Client: My target is a JAB domain-containing protein from unclassified Candidatus Bathyarchaeota: MEVLVDRGLLEEMLAFAKERHPKEAVMLLRGSVDREAITIKDYLFPPFATTNSISASYPIHMLPIDFSIVGSAHSHPSGSLEQSTQDIHNIYGRISLLMAYPYGLGDVVAYNKQAERLVIRVTG

My starting nanobody is: QVQLVESGGGLVQPRGSLRLSCAASGFTFSRAMMSWYRQAPGKEREMVSTISYLSGIKNYSDSVKGRFTISRDNAKNTVYLHMNSLKPEDTAVYYCNANSADLNPWGQGTQVTVSS

Structure prediction before any mutation:
């Protein structure tokens, strides 16, 4: 199982994380899943994540308009590519993408729900 | 007050064209990802197109690729959907959506009807 992402899309996500630094950036990932790969096509900002509590308003007031969410992404201002205990418990969807300081193309890792590292293939 | 106002809908013949506009106010437009969704009678609302705020990265549903073009003008706080080669199955209410770290407003929609 691999994660596919367009280079331009990944660069934009990393740029947002860099702009937010030293605060964490949080995003939902829109895409598709097949047998061989999870393809990231887009990102969204979670509607209520900006109020310091993602869990407080997330499930009940989000009417599902789009079932193509495949996972989430967030940033680590510390530069760590390791999942925290909180990261593991907060995986939404199939994958979690971590973007770590200094937010270059090599500062990204993907994990599945079992906290196993996935291969990222940057296209474009 | 946050507001999105769609315009440009109407009745059009097959293979015709329309340009939808969505005027935004009350928030920082240049920091919002802008999207068009549509909903036909009896169907779920579906994503049509998105345009990112930093690099202007565009995405399209498979049903509209090659026929529709999204664009934005940050100076006018406006996003556009240029719809070409229209088909009866494009008949729907088209909704504008803005998504940012702070907010996720929707417009009230504009009707597009493609005659069969």
């Amino acid at each position: 199982m691999e994660v596919l992402v367009d280079r331009g899309l990944l660069e934009e996500m990393l740029a947002f994380a860099k702009e937010r630094h030293p605060k964490e950036a949080v995003m939902l990932l829109r895409g598709s899943v097949d047998r061989e790969a999870i393809t990231i096509k887009d990102y969204l900002f979670p509607p209520f994540a900006t109020t310091n509590s993602i869990s407080a308003s997330y499930p009940i007031h989000m009417l599902p308009i789009d079932f193509s969410i495949v996972g989430s992404a967030h940033s680590h201002p510390s530069g760590s590519l390791e999942q925290s205990t909180q990261d593991i418990h907060n995986i939404y969807g199939r994958i979690s993408l971590l973007m770590a300081y200094p937010y270059g193309l090599g500062d990204v890792v993907a994990y599945n729900k079992q906290a196993e590292r996935l291969v990222i293939r940057v296209t474009g | 007050q946050v507001q999105l106002v769609e315009s440009g809908g109407g009745l059009v013949q097959p293979r015709g064209s329309l340009r939808l506009s969505c005027a935004a106010s009350g928030f920082t437009f240049s920091r919002a990802m802008m999207s068009w969704y549509r909903q036909a009678p009896g169907k779920e609302r579906e994503m049509v197109s998105t345009i990112s705020y930093l690099s202007g990265i565009k995405n399209y549903s498979d049903s509209v690729k090659g026929r529709f073009t999204i664009s934005r003008d940050n100076a006018k706080n406006t996003v556009y959907l240029h719809m070409n080669s229209l088909k009866p199955e494009d008949t729907a209410v088209y909704y504008c959506n803005a998504n940012s770290a702070d907010l996720n407003p929707w417009g009230q929609g504009t009707q597009v009807t493609v005659s069969s």

Where do they meet?

Consultant: Every structure and outcome here is a computed prediction, not a laboratory measurement. Numbering runs sequentially along each chain, with no antibody scheme.

In the binder's CDR2, Ser52 and Ser55 hydrogen-bond to target Glu12, with Leu54 and Ile57 packed around it, while Thr50 and Asn59 bond to target Asp42 and the Lys41 backbone. At an aromatic patch, binder Met33 rests on target Tyr43, and binder Tyr53 and Asn99 on target Phe45. Binder Arg31 and Tyr37 add polar links to target Glu19 and Arg30.

Client: With that design as the reference, would S52R, N99Y and A101Q raise or lower binding?

Consultant: Lower it sharply, the prediction says. The variant has no reliable bound arrangement, so its new contacts are unknown. All three side chains grow, and the swaps remove the serine bonded to target Glu12 and the asparagine bonded to the backbone of target Phe45. Crowding is plausible, but I can't blame one mutation.

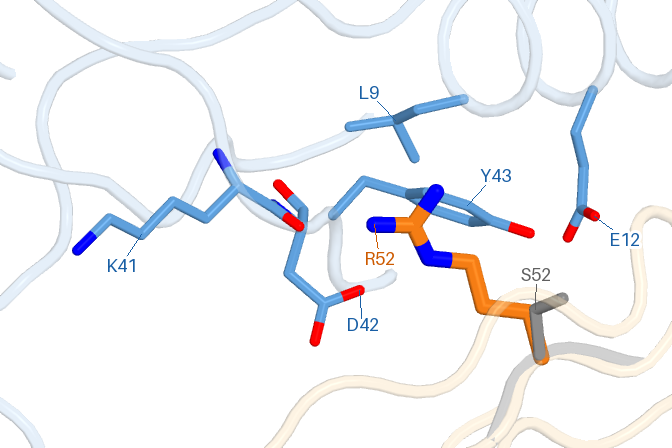
S52R overlaid on the reference pose near target Glu12, Asp42 and Tyr43, with the old side chain gray, the new one orange and target residues blue. Throughout, dashed lines are the polar contacts of just the one model drawn; the text follows the consensus of the predictions, so the two can differ.

Client: Is the binder improved by A101P?

Consultant: It appears so; predicted binding rises. Ala101 in CDR3 only grazes target Phe45, whereas proline nestles against both Phe16 and Phe45. Its ring probably offers these aromatics more nonpolar surface, and it may also steady the loop. This variant becomes the reference.

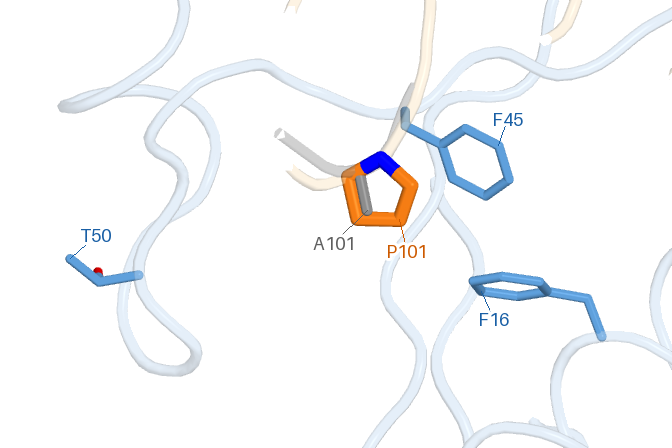
A101P beside target Phe16, Phe45 and Thr50.

Client: Before I order S52R, S100T and P101E together, do they hurt binding?

Consultant: Yes, modelled binding suffers. Binder Arg52 forms salt bridges with target Glu12 and Asp42, and binder Glu101 forms one with target Arg20 while still lying against the phenylalanines. Position 100 stays marginal. The new charge pairs may not repay the cost of fitting long, charged side chains into the interface. The reference stands.

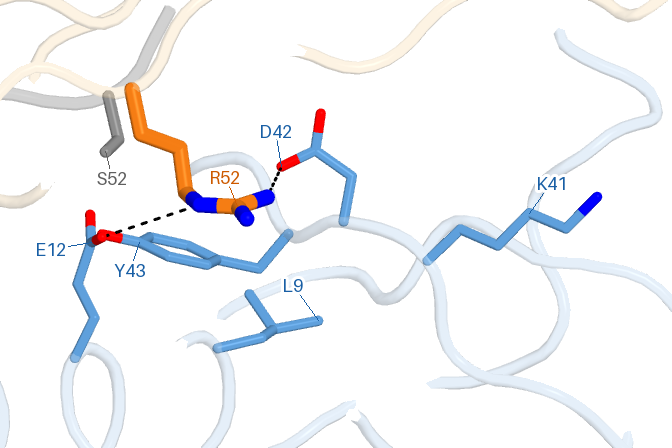
S52R among target Leu9, Glu12, Asp42 and Tyr43.

Client: Would L54V, S100P and N104H be expected to raise or lower binding?

Consultant: Lower it greatly, most likely, and no dependable pose emerges. In the reference, binder Leu54 leans on target Glu12, while binder Ser100 and Asn104 hardly reach the target. Lost packing or a proline-distorted CDR3 could be responsible, but that is conjecture.

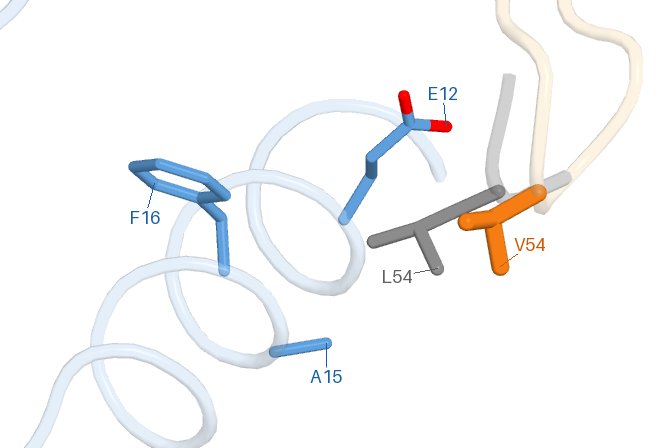
L54V overlaid on the reference pose near target Glu12, Ala15 and Phe16.

Client: Is the binder improved by S100T alone?

Consultant: It appears not; predicted binding is about the same. Serine and threonine both merely brush target Phe45, so the extra methyl seems to have little to do. Binder Tyr53 loses its packing against that ring at no evident cost. We keep Ser100.

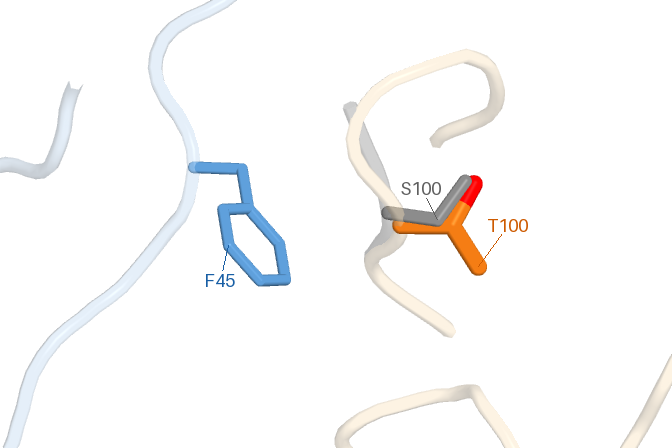
S100T next to target Phe45.

Client: Before M33I, S55T and L103I go on the order sheet, do they hurt?

Consultant: No, they are predicted to help a great deal. Where binder Met33 lies against target Tyr43, Ile33 spans Tyr43 and Phe45. Binder Thr55 preserves the backbone and side-chain hydrogen bonds to target Glu12, and position 103 still has no lasting contact. Binder Asn59 also switches its hydrogen bond from the target's Lys41 backbone to Asp42.

Better coverage of the aromatic patch is an attractive explanation, though the mutations come together and share the credit. All three join A101P in the reference.

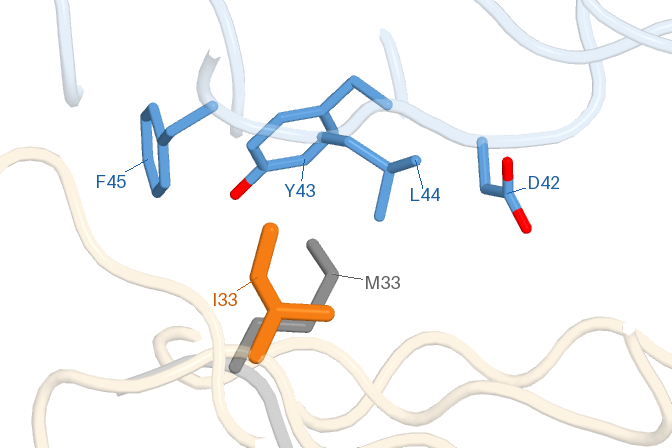
M33I beside target Tyr43, Leu44 and Phe45.

Client: Against that reference, would L54P, N99F and P101F raise or lower binding?

Consultant: I'd expect a steep drop. The binder can't be placed with confidence. Phenylalanines might seem suited to target Phe16 and Phe45, but they replace the binder's hydrogen-bonding Asn99 and compact Pro101. Proline at 54 might also bend CDR2 near target Glu12.

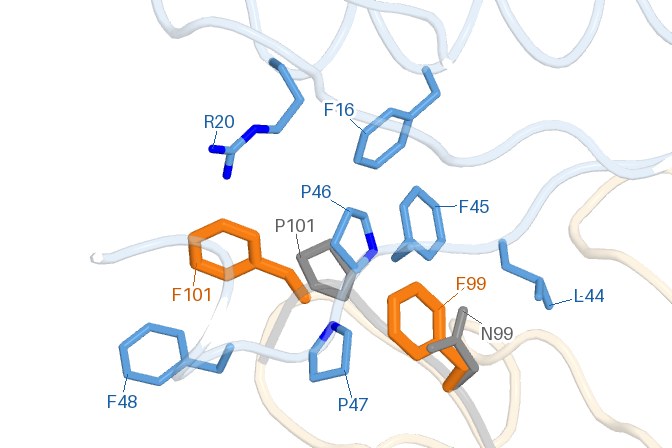
P101F and N99F overlaid on the reference pose near target Phe16, Arg20 and Phe45.

Client: Is the binder improved by I33V, I57L and N99Y?

Consultant: It appears not; computed binding is far worse, with no trustworthy complex to inspect. Valine shortens the side chain over target Tyr43 and Phe45, leucine reshapes the one over target Leu9 and Glu12, and tyrosine replaces a small amide with a large ring. Any of these could contribute.

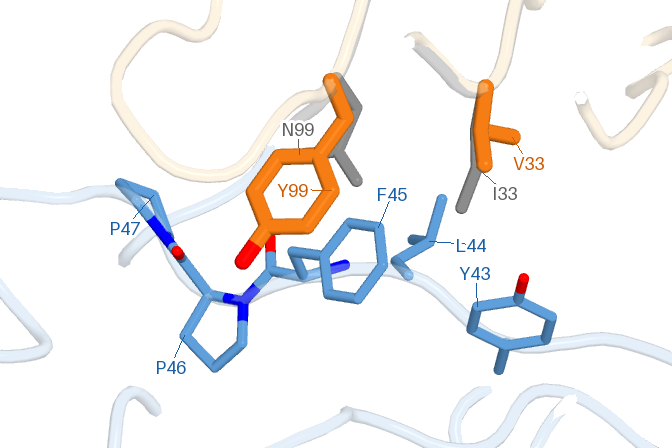
N99Y and I33V overlaid on the reference pose near target Tyr43, Leu44 and Phe45.

Client: If I order T50I, N99S and P101V, does binding suffer?

Consultant: Yes, badly, in the prediction, and the binder sits differently. Its residue 50 leaves target Asp42 for Phe16 and Glu19. Residue 99 leaves target Phe45 for Ala15 and Glu19, and residue 101 moves from the phenylalanines to target Glu11 and Lys18. Removing polar anchors may unsettle the original pose, and the new contacts apparently don't compensate.

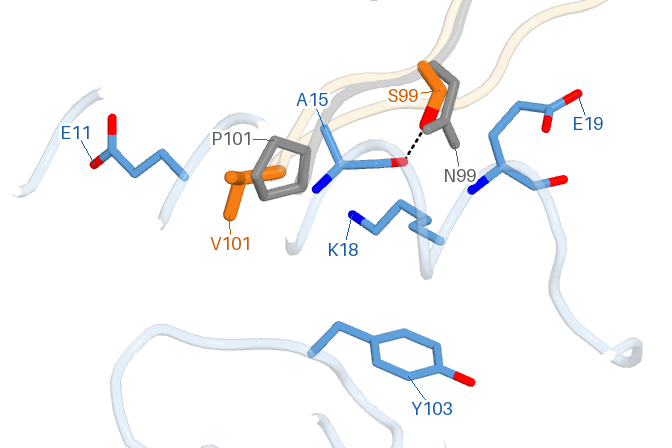
P101V and N99S near target Glu11, Ala15, Lys18 and Glu19, with the reference binder overlaid on the variant's pose.

Client: Would I33L raise or lower binding?

Consultant: Lower it, according to the prediction. Leucine still meets target Tyr43 and Phe45 and even adds Leu44. However, binder Met47 comes off target Arg30, and binder Asn59 returns from target Asp42 to the Lys41 backbone. The different branching may shift how the neighbouring surface seats. We keep Ile33.

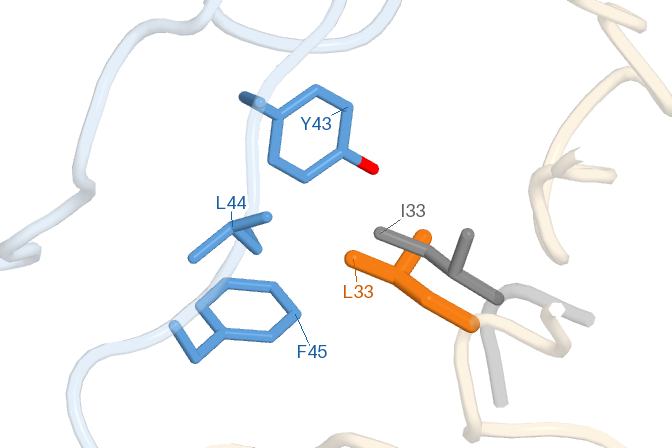
I33L against target Tyr43, Leu44 and Phe45.

Client: Is the binder improved by S52Y?

Consultant: It appears not; modelled binding worsens greatly. Tyrosine trades serine's hydrogen bond to target Glu12 for bonds to Asp42 and the Tyr43 backbone, and presses against Leu9, Glu12 and Tyr43. Binder Leu54 gains contacts too, but binder Tyr53 loses its packing on target Phe45, and binder Pro101 on target Phe16. I infer that the bulky ring levers the binder out of its fit at the aromatic patch.

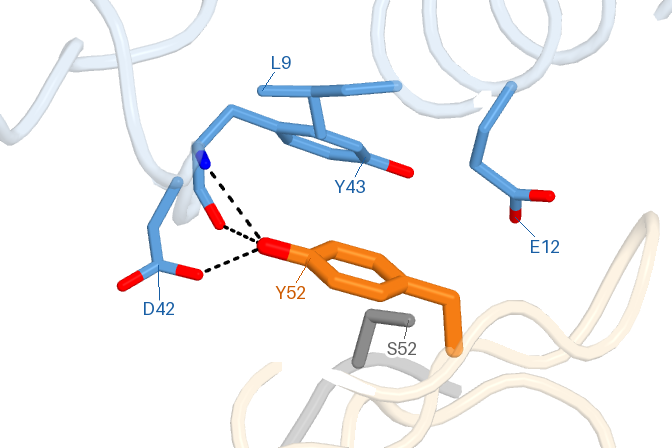
S52Y among target Leu9, Glu12, Asp42 and Tyr43.

Client: Before I put K58T on the order sheet, does it hurt?

Consultant: No, it's predicted to be essentially neutral. Neither side chain holds a contact with the target, which probably explains the tolerance. Binder Leu54 gains a backbone hydrogen bond to target Glu12, while binder Met47 slips off target Arg30. The reference keeps Lys58.

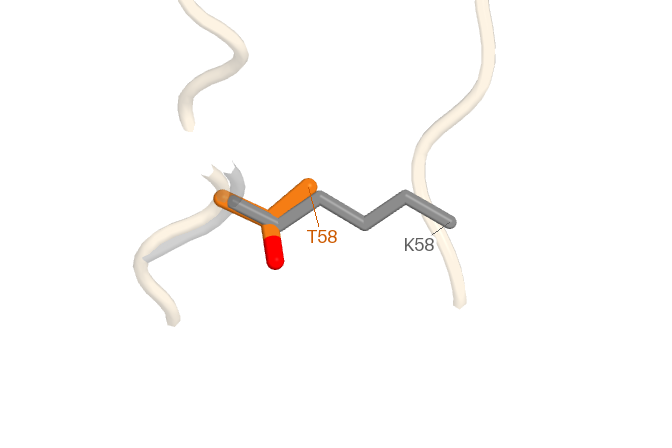
K58T, with no target residue near enough to draw.

Client: Would Y53N, T55S and D102E be expected to raise or lower binding?

Consultant: Lower it, most likely. Binder residue 53 exchanges packing against target Phe45 for a hydrogen bond to Tyr43. Binder Ser55 retains the bonds to target Glu12, binder Leu54 picks up target Phe16, and position 102 stays unengaged. Losing the aromatic ring or threonine's methyl could matter, but this variant can't separate the effects.

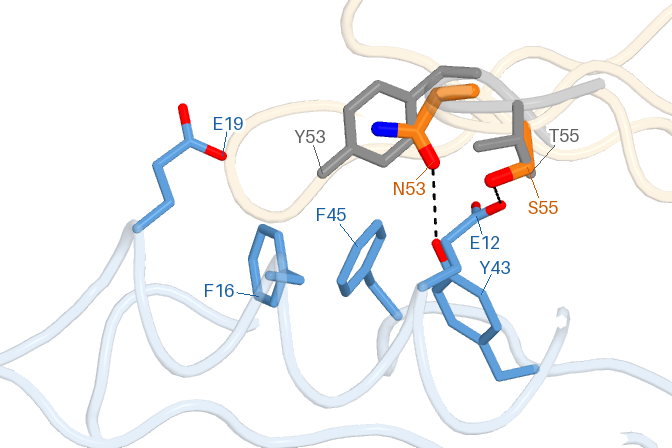
Y53N and T55S near target Glu12, Phe16, Tyr43 and Phe45.

Client: Is the binder improved by S52R, N59R and S100L?

Consultant: It appears not; predicted binding falls a long way. Binder Arg52 again pairs with target Glu12 and Asp42, but binder Arg59 only rests against Asp42, without asparagine's hydrogen bond. Binder Leu100 remains peripheral. Meanwhile, target Glu12 loses the backbone bond from binder Thr55 and the packing from Ile57, and target Phe45 loses binder Tyr53. The pattern suggests an overfilled CDR2.

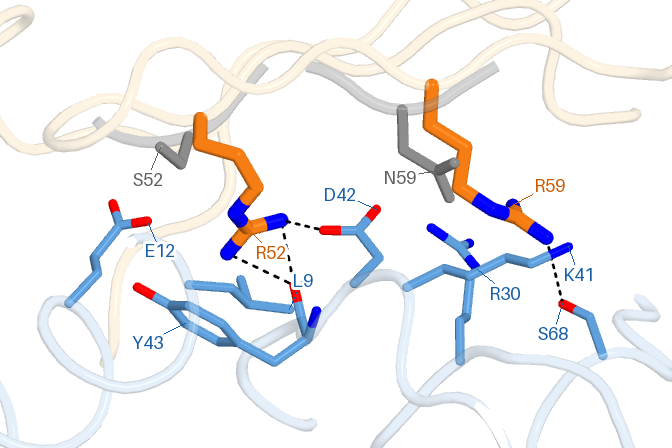
S52R and N59R near target Glu12, Lys41, Asp42 and Tyr43.

Client: Before I order N99K by itself, does it hurt binding?

Consultant: Yes, the predicted loss is severe, and no convincing pose remains. Binder Asn99 both lies against target Phe45 and hydrogen-bonds to its backbone. A long, charged lysine probably can't reproduce that close fit. As a lone mutation, it shows that this position is sensitive in its own right.

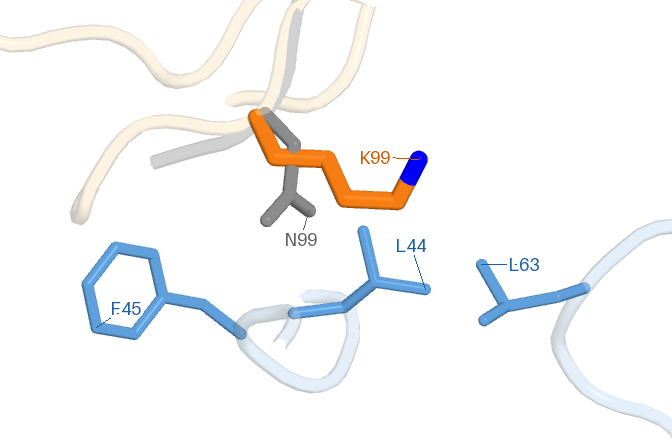
N99K overlaid on the reference pose near target Leu44, Phe45 and Leu63.

Client: Would S52L, G56D and N99L raise or lower binding?

Consultant: Much lower binding is expected, with the binder's placement uncertain. Leucine side chains can't supply the hydrogen bonds that binder Ser52 and Asn99 make, and Asp56 would bring a negative charge near target Glu12. Each is a plausible liability, though none is isolated here.

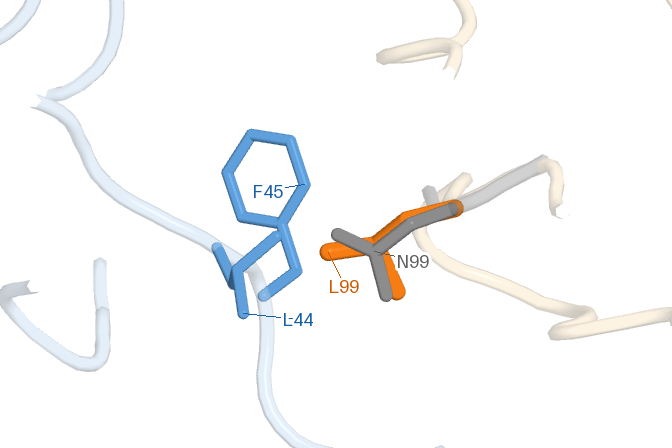
N99L overlaid on the reference pose near target Leu44 and Phe45.

Client: Is the binder improved by P101A?

Consultant: It appears not; computed binding worsens. Alanine skims target Phe16, Phe45, Ala49 and Thr50, whereas proline sits firmly against the two rings. This agrees with the earlier A101P result, now in a different background, so proline stays.

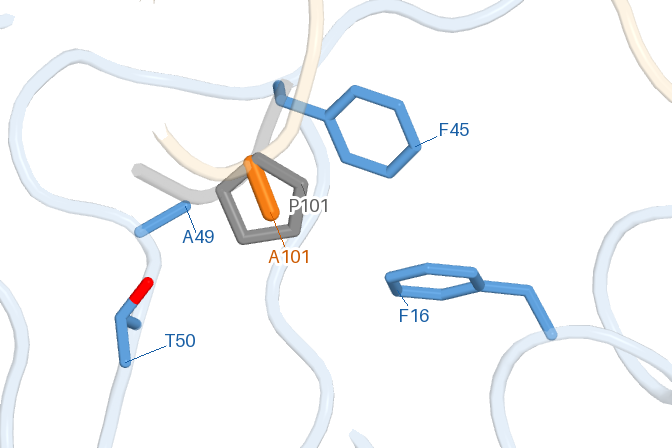
P101A beside target Phe16, Phe45, Ala49 and Thr50.

Client: Before I add I33V to the order, does it hurt?

Consultant: Yes, predicted binding suffers. Valine keeps the packing against target Tyr43 but loses that against Phe45. It branches like isoleucine and is one carbon smaller, so reach seems to matter here as well as shape.

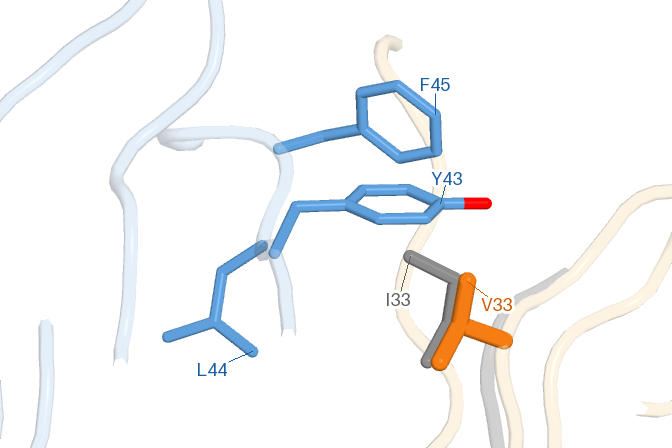
I33V beside target Tyr43, Leu44 and Phe45.

Client: Would S52R alone be expected to raise or lower binding?

Consultant: Lower it, most likely, and by a lot. Arginine replaces serine's hydrogen bond with salt bridges to target Glu12 and Asp42. Yet Glu12 loses its backbone bond from binder Thr55 and its packing from Ile57, and Asp42 loses its hydrogen bond from binder Asn59. The charge is complementary, but the bulk appears to displace neighbours that already serve those acids.

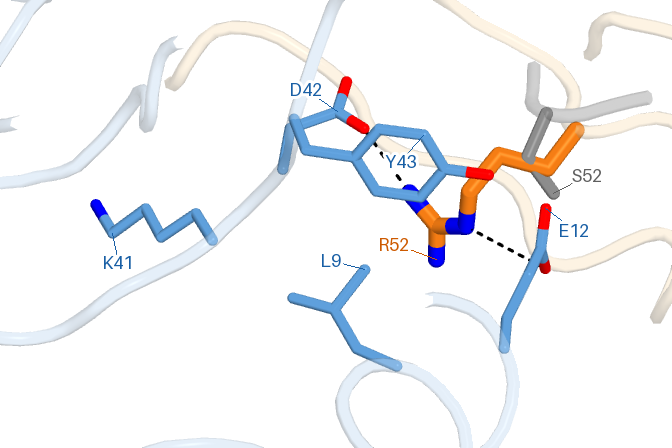
S52R among target Leu9, Glu12, Lys41, Asp42 and Tyr43.

Client: Which design comes out best overall?

Consultant: The reference carrying M33I, S55T, A101P and L103I. It has a confidently modelled interface and is predicted to bind far better than the starting nanobody. Its sequence is: QVQLVESGGGLVQPRGSLRLSCAASGFTFSRAIMSWYRQAPGKEREMVSTISYLTGIKNYSDSVKGRFTISRDNAKNTVYLHMNSLKPEDTAVYYCNANSPDINPWGQGTQVTVSS

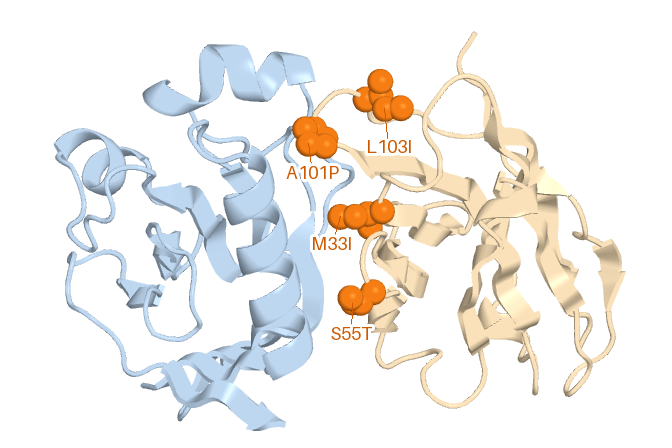
The whole final complex, with the target pale blue, the binder pale orange and side chains that differ from the start as orange spheres.

Client: So what does this target want from a binder?

Consultant: Over target Phe16, Tyr43 and Phe45, the predictions favor closely fitting nonpolar side chains. At binder position 33, isoleucine beats leucine and valine, and at 101, proline beats alanine. They also favor keeping binder Asn99 against the target's Phe45 backbone: every variant replacing it fares far worse, although only lysine is tested alone. Binder Tyr53 looks worth retaining, on weaker evidence.

Around target Glu12 and Asp42, they favor small, neutral hydrogen-bonding groups. The case is clearest for binder Ser52. In the best design, Thr50, Thr55 and Asn59 complete that network, with Leu54 and Ile57 packed alongside. Binder positions 58 and 100 each accept threonine but gain nothing from it.

The predictions argue against arginine or tyrosine at 52, lysine at 99, and any mutation that wins contacts for one residue by disturbing the fit of its neighbours.